Client: What is the target?

Consultant: It is a core-binding (CB) domain-containing protein from Streptomyces niveus, possibly just one domain of it. The site combines strands and loops near its N-terminus with neighbouring helices.

Client: The target sequence is: MGLEVGTPFLISPLFEYDVVLNGFFQSPGMRMRAVNTQFGYARDLAAFLTFLWASRRRKGWRDAVEEDHLAYLVWRRRDDDGPRIAGATWNREVAGVDAFYQWAVRSGHVPTGPIPKVAR

The starting design, a 63-residue minibinder, is: MTREEKKELIREIAEQVKEAFGEDVFKNKEPYAYVVPAKNLKAELDEDDPILRVTPETLEELN

Backbone model:
Amino acid sequence: MGLEVGTPFLISPLFEYDVVLNGFFQSPGMRMRAVNTQFGYARDLAAFLTFLWASRRRKGWRDAVEEDHLAYLVWRRRDDDGPRIAGATWNREVAGVDAFYQWAVRSGHVPTGPIPKVAR
Amino acid sequence: MTREEKKELIREIAEQVKEAFGEDVFKNKEPYAYVVPAKNLKAELDEDDPILRVTPETLEELN
């Protein structure tokens, strides 16, 4: 008899539950993943959205563009005032954010995500 | 979703936020946070109101 843990969800700095955003965590693709993977995506997406809120003039996830992604990369990896994470850590974190935006595009919620396509 | 189903969802979200972060969480501005509930929420898309506020004011309306 095992404990069943539900899907994670995000809550904004204004205590808003965004049903569309949290639909990512309720999607079949997310639900089939290991629980720790779901938590990692939730954590990594929350960090990106916090950056948009705190450093990109309270921008929401629907309005993120490539310039926001670049600024986040620079802050995470290069800025002296940022965490200066390793490249491997960045690759893991950005994969989670990219997965969200691929889902959002596929589901018709945004026309394109902020993470650039490389060699498509 | 019906009006009553929406009220119940908001109440459950607020309870899980309080359980995860304590009752004082609503007194402070926080960055985006994630919550891991003990069971799944049943959230359905409502195109007219996709944002559910779980503030103290909203919780007062449910009580």
């Amino acid at each position: 008899m095992g404990l069943e843990v539900g899907t994670p969800f995000l809550i904004s700095p204004l205590f808003e539950y965004d049903v569309v955003l949290n639909g990512f965590f309720q999607s079949p693709g997310m639900r089939m993943r290991a629980v720790n993977t779901q938590f990692g995506y939730a954590r990594d997406l929350a960090a990106f959205l916090t950056f948009l809120w705190a450093s990109r003039r309270r921008k929401g996830w629907r309005d993120a563009v490539e310039e926001d992604h670049l600024a986040y990369l620079v802050w995470r990896r290069r800025d002296d005032d940022g965490p200066r994470i390793a490249g491997a850590t960045w690759n893991r974190e950005v994969a989670g954010v990219d997965a969200f935006y691929q889902w959002a595009v596929r589901s018709g919620h945004v026309p394109t995500g902020p993470i650039p396509k490389v060699a498509r | 979703m019906t009006r009553e189903e929406k009220k119940e969802l908001i109440r459950e979200i607020a309870e899980q936020v309080k359980e995860a972060f304590g009752e004082d969480v609503f007194k402070n501005k926080e960055p985006y946070a994630y919550v891991v509930p003990a069971k799944n929420l049943k959230a359905e898309l409502d195109e007219d109101d996709p944002i559910l506020r779980v503030t103290p004011e909203t919780l007062e309306e449910l009580n």

Consultant: All structures and binding changes here are computed, not measured. Each candidate is compared with the template, the best design so far.

Client: The first candidate combines Y34G, N40F and V54I. Binder Tyr34 rests on target Ala42 and Arg43, Asn40 hydrogen-bonds to target Thr7's backbone, and Val54 packs and pairs backbones with target Phe15. Is predicted binding preserved, improved or reduced?

Consultant: Greatly reduced, with no reliable pose. Glycine may loosen the binder's first strand, but the three edits cannot be separated.

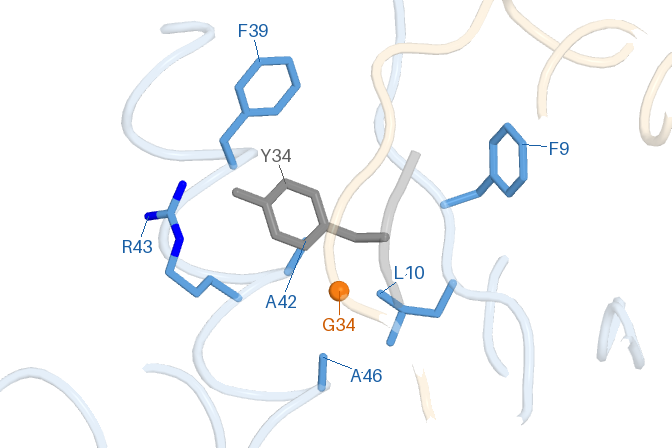
Y34G near target Ala42 and Arg43, with the old side chain gray, the new one orange and target residues blue. Dashes in these pictures mark polar contacts in a single prediction; the description keeps to bonds found in a majority of the models.

Client: Next are A38R, R53Q and V54A. Binder Ala38 grazes target Glu4 through Gly6, Arg53 forms a salt bridge with target Glu16, and Val54 holds target Phe15. Are they positive, negative or null for predicted affinity?

Consultant: Strongly negative, most likely. No dependable complex emerges. Giving up a charge pair and nonpolar surface together could explain it.

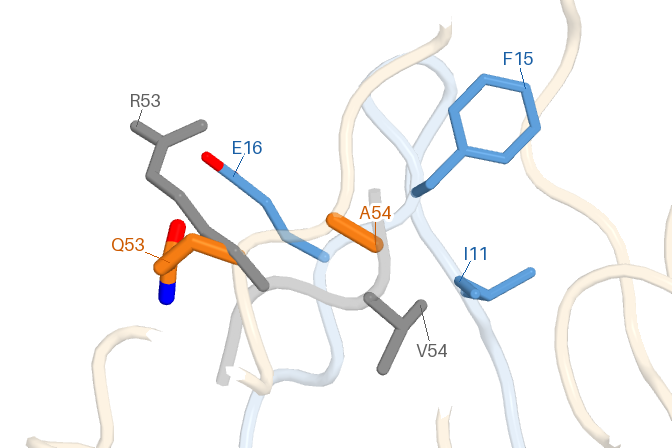
R53Q and V54A with target Ile11, Phe15 and Glu16.

Client: Binder Ile13, in the first helix, packs against target Phe9 and Tyr17. Which way does I13F move predicted binding?

Consultant: Sharply downward, leaving the pose uncertain. A rigid ring may be too bulky beside those two target aromatics.

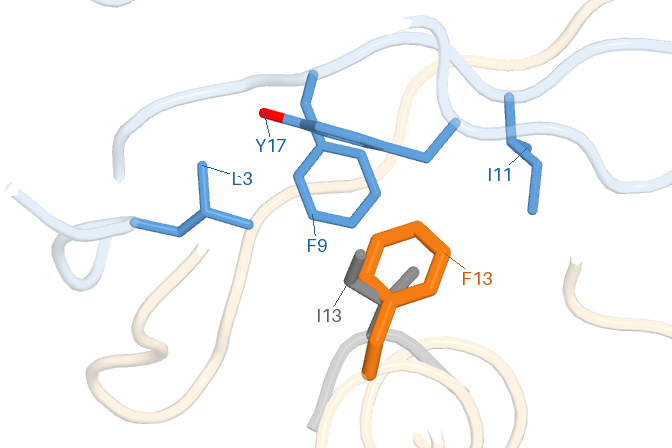
I13F with target Phe9, Ile11 and Tyr17.

Client: Consider I13V, P31S and L52K. Besides Ile13's aromatic contacts, binder Pro31 touches target Thr50, while Leu52 packs on target Tyr17 and Val19. Is this predicted to bind worse than the template?

Consultant: Yes, worse. Binder Val13 reaches only target Phe9, Ser31 merely brushes the target, and Lys52 keeps a backbone bond to target Tyr17 without the packing. Lost hydrophobic contact probably outweighs a new hydrogen bond from binder Lys29's backbone to target Trp53.

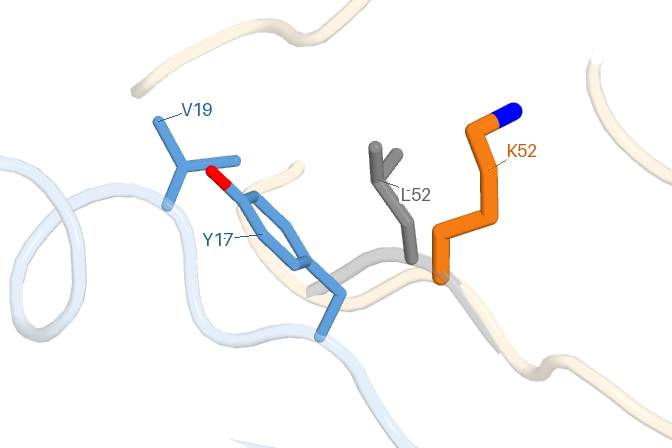
L52K with target Tyr17 and Val19.

Client: Binder Ala43 sits in a loop without lasting target contact. Does A43S preserve, improve or reduce modelled binding?

Consultant: It reduces it. The serine only skims target Gln26, and binder Tyr32 gains contact with target Ile11. Neither explains the decline.

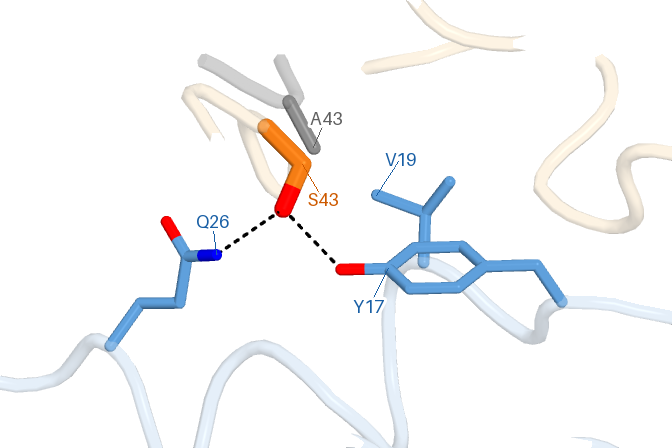
A43S with target Tyr17, Val19 and Gln26.

Client: Binder Leu41, in that loop, leans on target Tyr17. How does L41F rate for predicted affinity?

Consultant: Null, most likely. The ring touches both target Phe9 and Tyr17, and binder Ala43 reaches target Val19. There seems to be room for bulk but little reward, so the template stays.

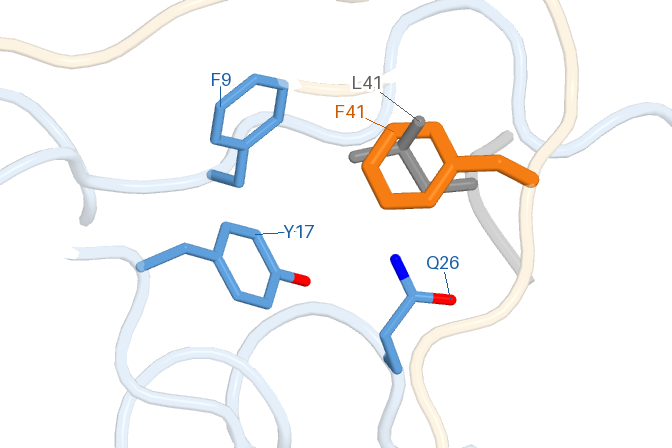
L41F with target Phe9, Tyr17 and Gln26.

Client: Now I13Q, K29M and V35F. Binder Ile13 meets target Phe9 and Tyr17, Lys29 has no steady partner, and Val35 packs and pairs backbones with target Phe9. In which direction does predicted binding go?

Consultant: Far downward, with no trustworthy pose. A polar amide may suit the aromatic patch poorly, though crowding by binder Phe35 is also possible.

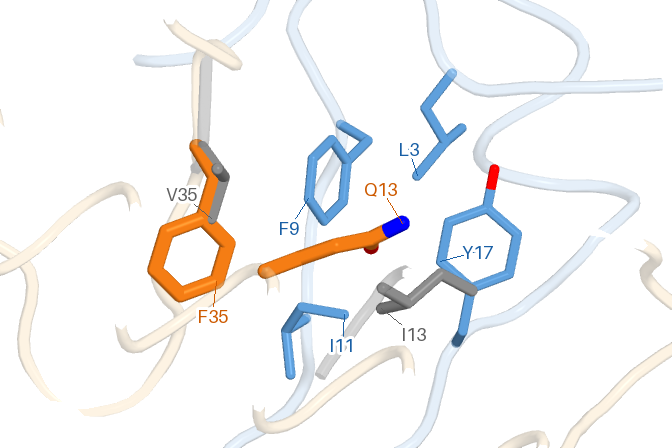
V35F and I13Q with target Phe9, Ile11 and Tyr17.

Client: I13A alone shortens the side chain facing target Phe9 and Tyr17. Is it expected to bind worse than the template?

Consultant: Yes, much worse, and the pose is unresolved. Since alanine and phenylalanine both cost heavily, this position probably needs isoleucine's particular size and shape, perhaps for the binder's own fold too.

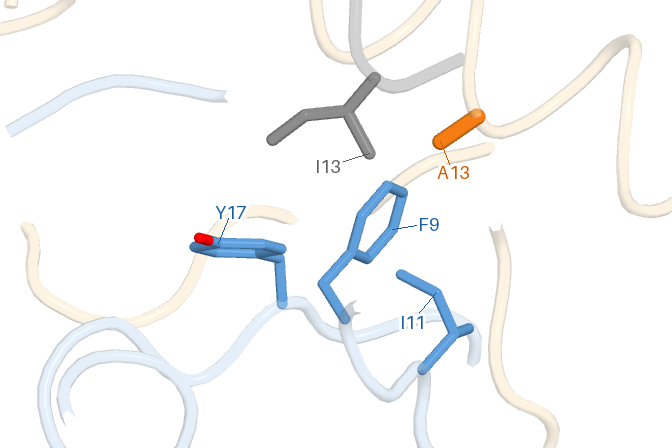
I13A with target Phe9, Ile11 and Tyr17.

Client: Take A38E, L52I and T55A. Binder Ala38 skims target Glu4 through Gly6, Leu52 lies on target Tyr17 and Val19, and Thr55 brushes target Leu14 and Phe15. What happens to predicted binding?

Consultant: It is reduced, and the binder cannot be placed reliably. Repulsion from target Glu4 or altered branching at binder position 52 might contribute.

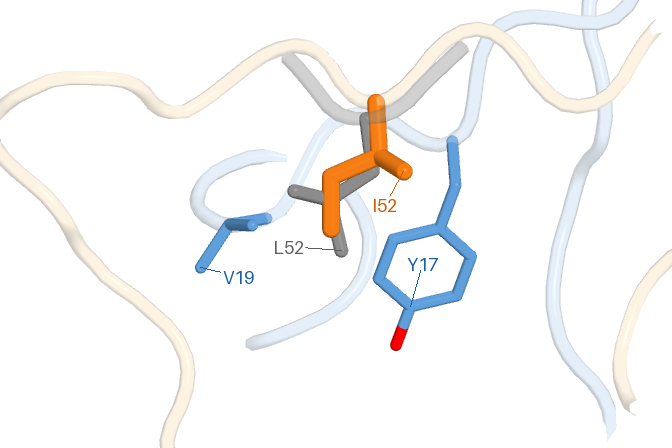
L52I with target Tyr17 and Val19.

Client: L52A alone trims that second-strand leucine on target Tyr17 and Val19. Positive, negative or null for predicted affinity?

Consultant: Negative, most likely. Alanine only grazes the target strand, losing both packing and backbone pairing. Contacts also rearrange elsewhere, with binder Asn40 bonding to target Val5 instead of Thr7. Leucine's bulk apparently helps seat this template.

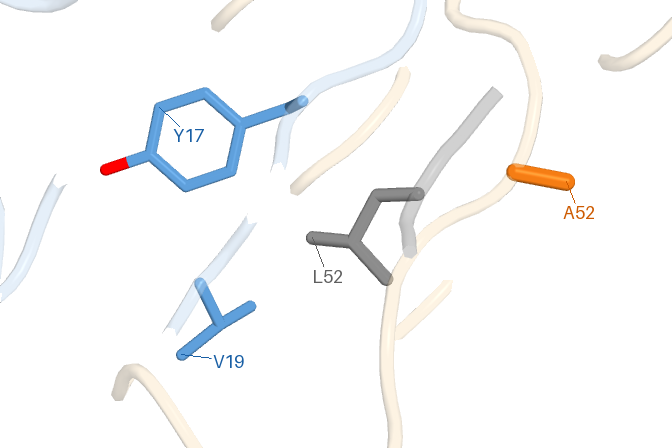
L52A with target Tyr17 and Val19.

Client: Binder Val35 pairs with and packs against target Phe9. Where does V35R take predicted binding?

Consultant: Downward. Arginine keeps both interactions, but binder Pro37 loses its packing on target Gly6 and Thr7, and Asn40 its bond to Thr7. The long, charged side chain may unsettle that end of the strand.

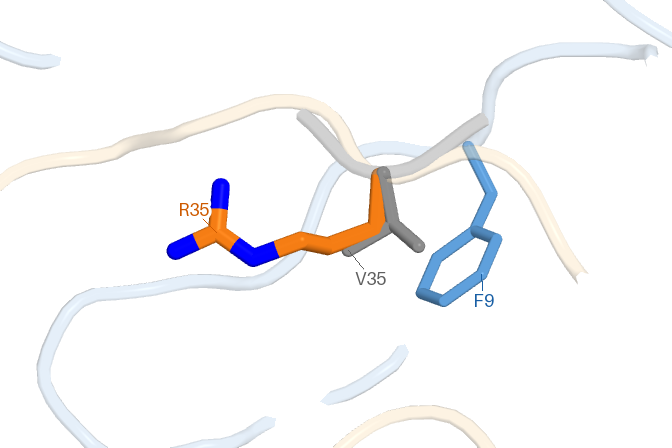
V35R with target Phe9.

Client: L41M replaces the binder leucine on target Tyr17. Is predicted binding worse than the template's?

Consultant: No, it is equivalent. Methionine trades target Tyr17 for Phe9, and its backbone bonds to target Gln26. This position seems to accept various sizeable nonpolar residues. The template is unchanged.

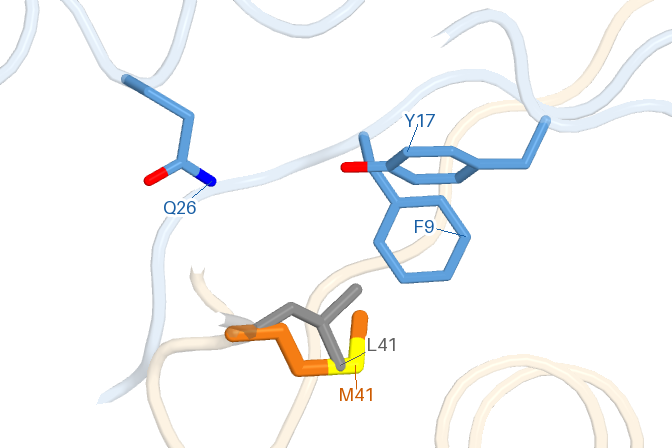
L41M with target Phe9, Tyr17 and Gln26.

Client: Binder Tyr34 lies against target Ala42 and Arg43. Is predicted binding preserved, improved or reduced by Y34R?

Consultant: Greatly improved, and this becomes the template. Arg34 packs on target Phe15 and pairs backbones with target Ile11, formerly binder Ala33's partner. Ala33 now meets target Ala46 and bonds through its backbone to target Thr50, while binder Tyr32 leaves target Ser12 and Pro13.

The strand appears to slip by one residue, which turns its side chains to opposite faces. Arginine may favor that arrangement because it avoids the like charge of target Arg43 and can lie along an aromatic ring.

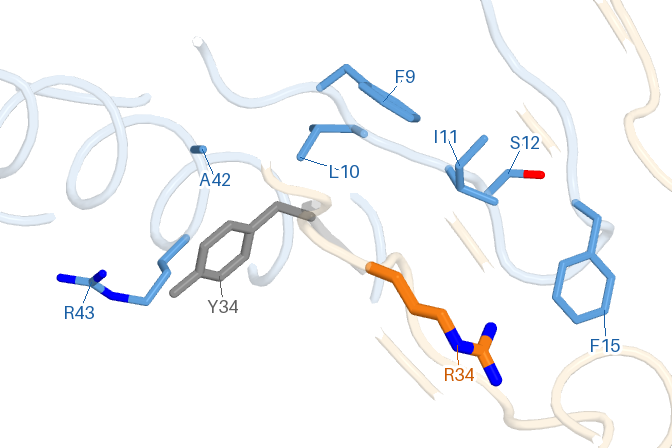
Y34R with target Ile11, Phe15, Ala42 and Arg43.

Client: In this template, binder Ala43 still lacks a steady contact. How does A43V rate for predicted affinity?

Consultant: Null, most likely. Valine packs on target Tyr17 and Val19, and its backbone bonds to target Gln26. The added contacts bring no clear gain, so the edit is not kept.

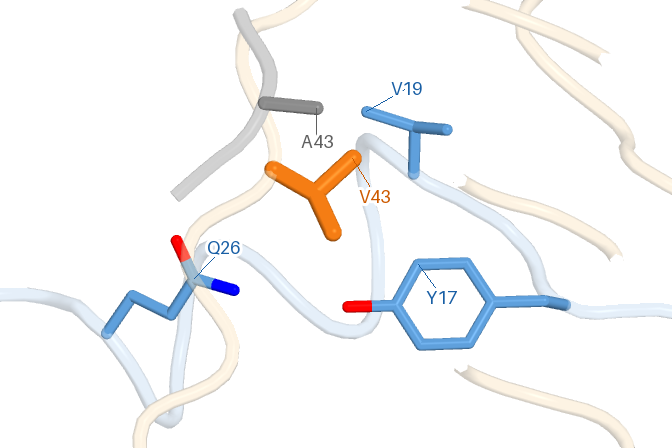
A43V with target Tyr17, Val19 and Gln26, the old binder laid onto the new pose.

Client: Next come F26I, R34T and R53L. Binder Phe26 and Arg34 both touch target Phe15, while Arg53 bonds to target Leu14's backbone and forms a salt bridge with Glu16. Which way does predicted binding move?

Consultant: Steeply downward, with no credible pose. Changing two partners of target Phe15 while removing the salt bridge plausibly costs too much, though each edit's share is unknown.

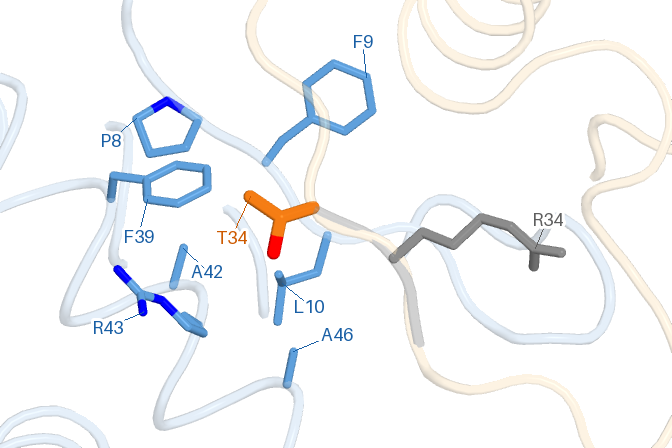
R34T with target Phe9, Leu10, Ala42 and Arg43.

Client: What about A14I, Y32V and A33W? Binder Ala14 has no regular target contact, Tyr32 rests on target Thr50, and Ala33 touches target Ala46. Is predicted binding worse than the template's?

Consultant: No, about equal, so the template stands. Binder Trp33 reaches target Leu10 through Pro13, plus Leu21, Ala46 and Leu49. Val32 keeps target Thr50, and Ile14 stays clear. Losses elsewhere, including binder Ala38's backbone pairing with target Thr7, may offset the tryptophan's packing.

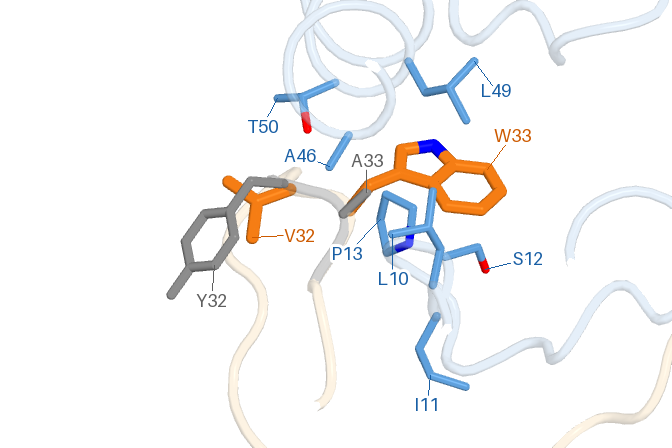
A33W and Y32V with target Leu10, Pro13, Ala46, Leu49 and Thr50.

Client: Another candidate joins A33W, A43V and L45Y. Binder Ala33 touches target Ala46, Ala43 has no steady partner, and Leu45 packs on target Tyr17 and Val19. Is predicted binding preserved, improved or reduced?

Consultant: Greatly improved, and all three enter the template. Binder Trp33 fills the same largely nonpolar pocket between the target's strand and helices, keeping the backbone bond to target Thr50. Val43 covers target Tyr17 and Val19, while Tyr45 spans target Val19 and Val20.

Burying both patches probably helps, but no edit earns sole credit. A43V alone is neutral in the predictions, as is A33W with its earlier companions, and L45Y is not isolated.

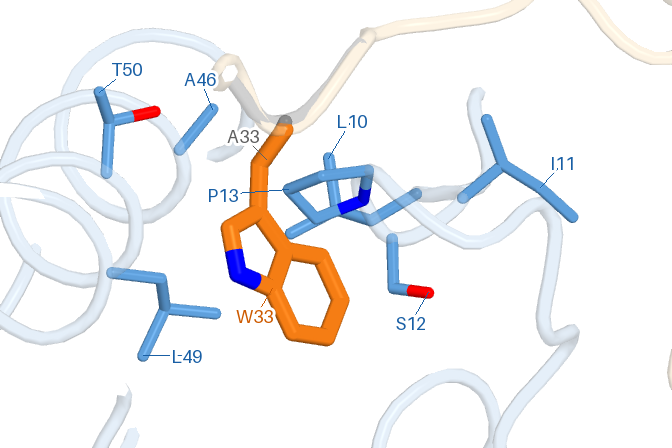
A33W with target Leu10, Ile11, Pro13, Ala46 and Leu49.

Client: Binder Ala38 now pairs backbones with target Thr7 and packs on Phe9. Is A38I positive, negative or null for predicted affinity?

Consultant: Strongly negative, most likely. Isoleucine loses both interactions and touches target Gly6 instead, while binder Tyr45 leaves target Val20. A branched side chain probably prevents the close approach that backbone pairing needs.

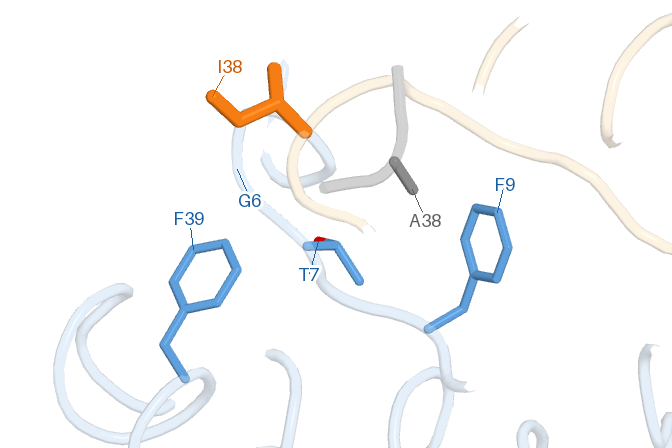
A38I with target Gly6, Thr7 and Phe9.

Client: Binder Val54 packs and pairs backbones with target Phe15. In which direction does V54L shift predicted binding?

Consultant: Downward. Leucine keeps those interactions and adds target Tyr17, but binder Leu41 loses that tyrosine and Thr55 loses target Phe15. The longer side chain may displace its neighbours.

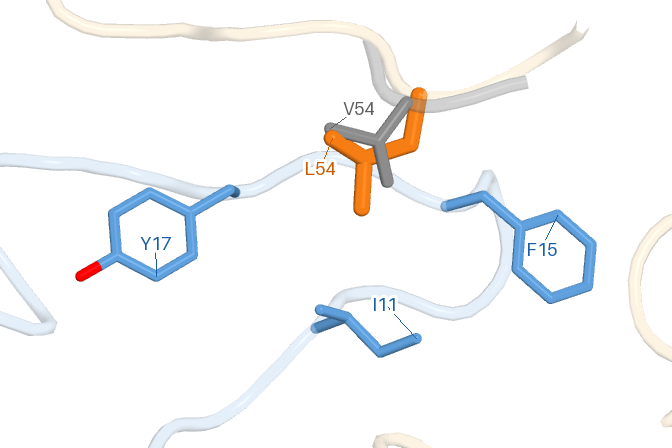
V54L with target Ile11, Phe15 and Tyr17.

Client: Which design is best overall?

Consultant: The one carrying A33W, Y34R, A43V and L45Y. It is predicted to bind far better than the start, with a confidently modelled interface.

Its sequence is: MTREEKKELIREIAEQVKEAFGEDVFKNKEPYWRVVPAKNLKVEYDEDDPILRVTPETLEELN

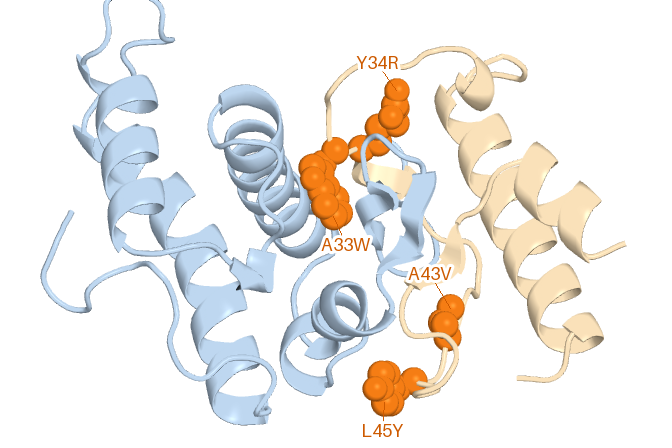
The final complex, target pale blue and binder pale orange, with side chains that differ from the start as orange spheres.

Client: What does this target want from a binder?

Consultant: The predictions favor backbone pairing along two stretches. Binder Arg34, Val36 and Ala38 pair with target Ile11, Phe9 and Thr7, while binder Pro50, Leu52 and Val54 pair with target Val19, Tyr17 and Phe15.

Around that framework, they favor well-fitted nonpolar side chains: binder Ile13 on target Phe9 and Tyr17, compact Val54 on target Phe15, and a small residue at binder position 38. Arginine at binder position 34 gives the clearest single gain, apparently by shifting the strand. Binder Trp33 in the pocket, with Val43 and Tyr45 over target Val19, is favored as a set. Binder position 41 tolerates leucine, methionine or phenylalanine in the starting design.

They disfavor resizing binder Ile13 or enlarging Ala38 or Val54 and, in the starting design, shrinking Leu52 or placing arginine at 35 or serine at 43. Extra contacts alone do not ensure better predicted binding, especially when they disturb the pairing or displace a neighbour.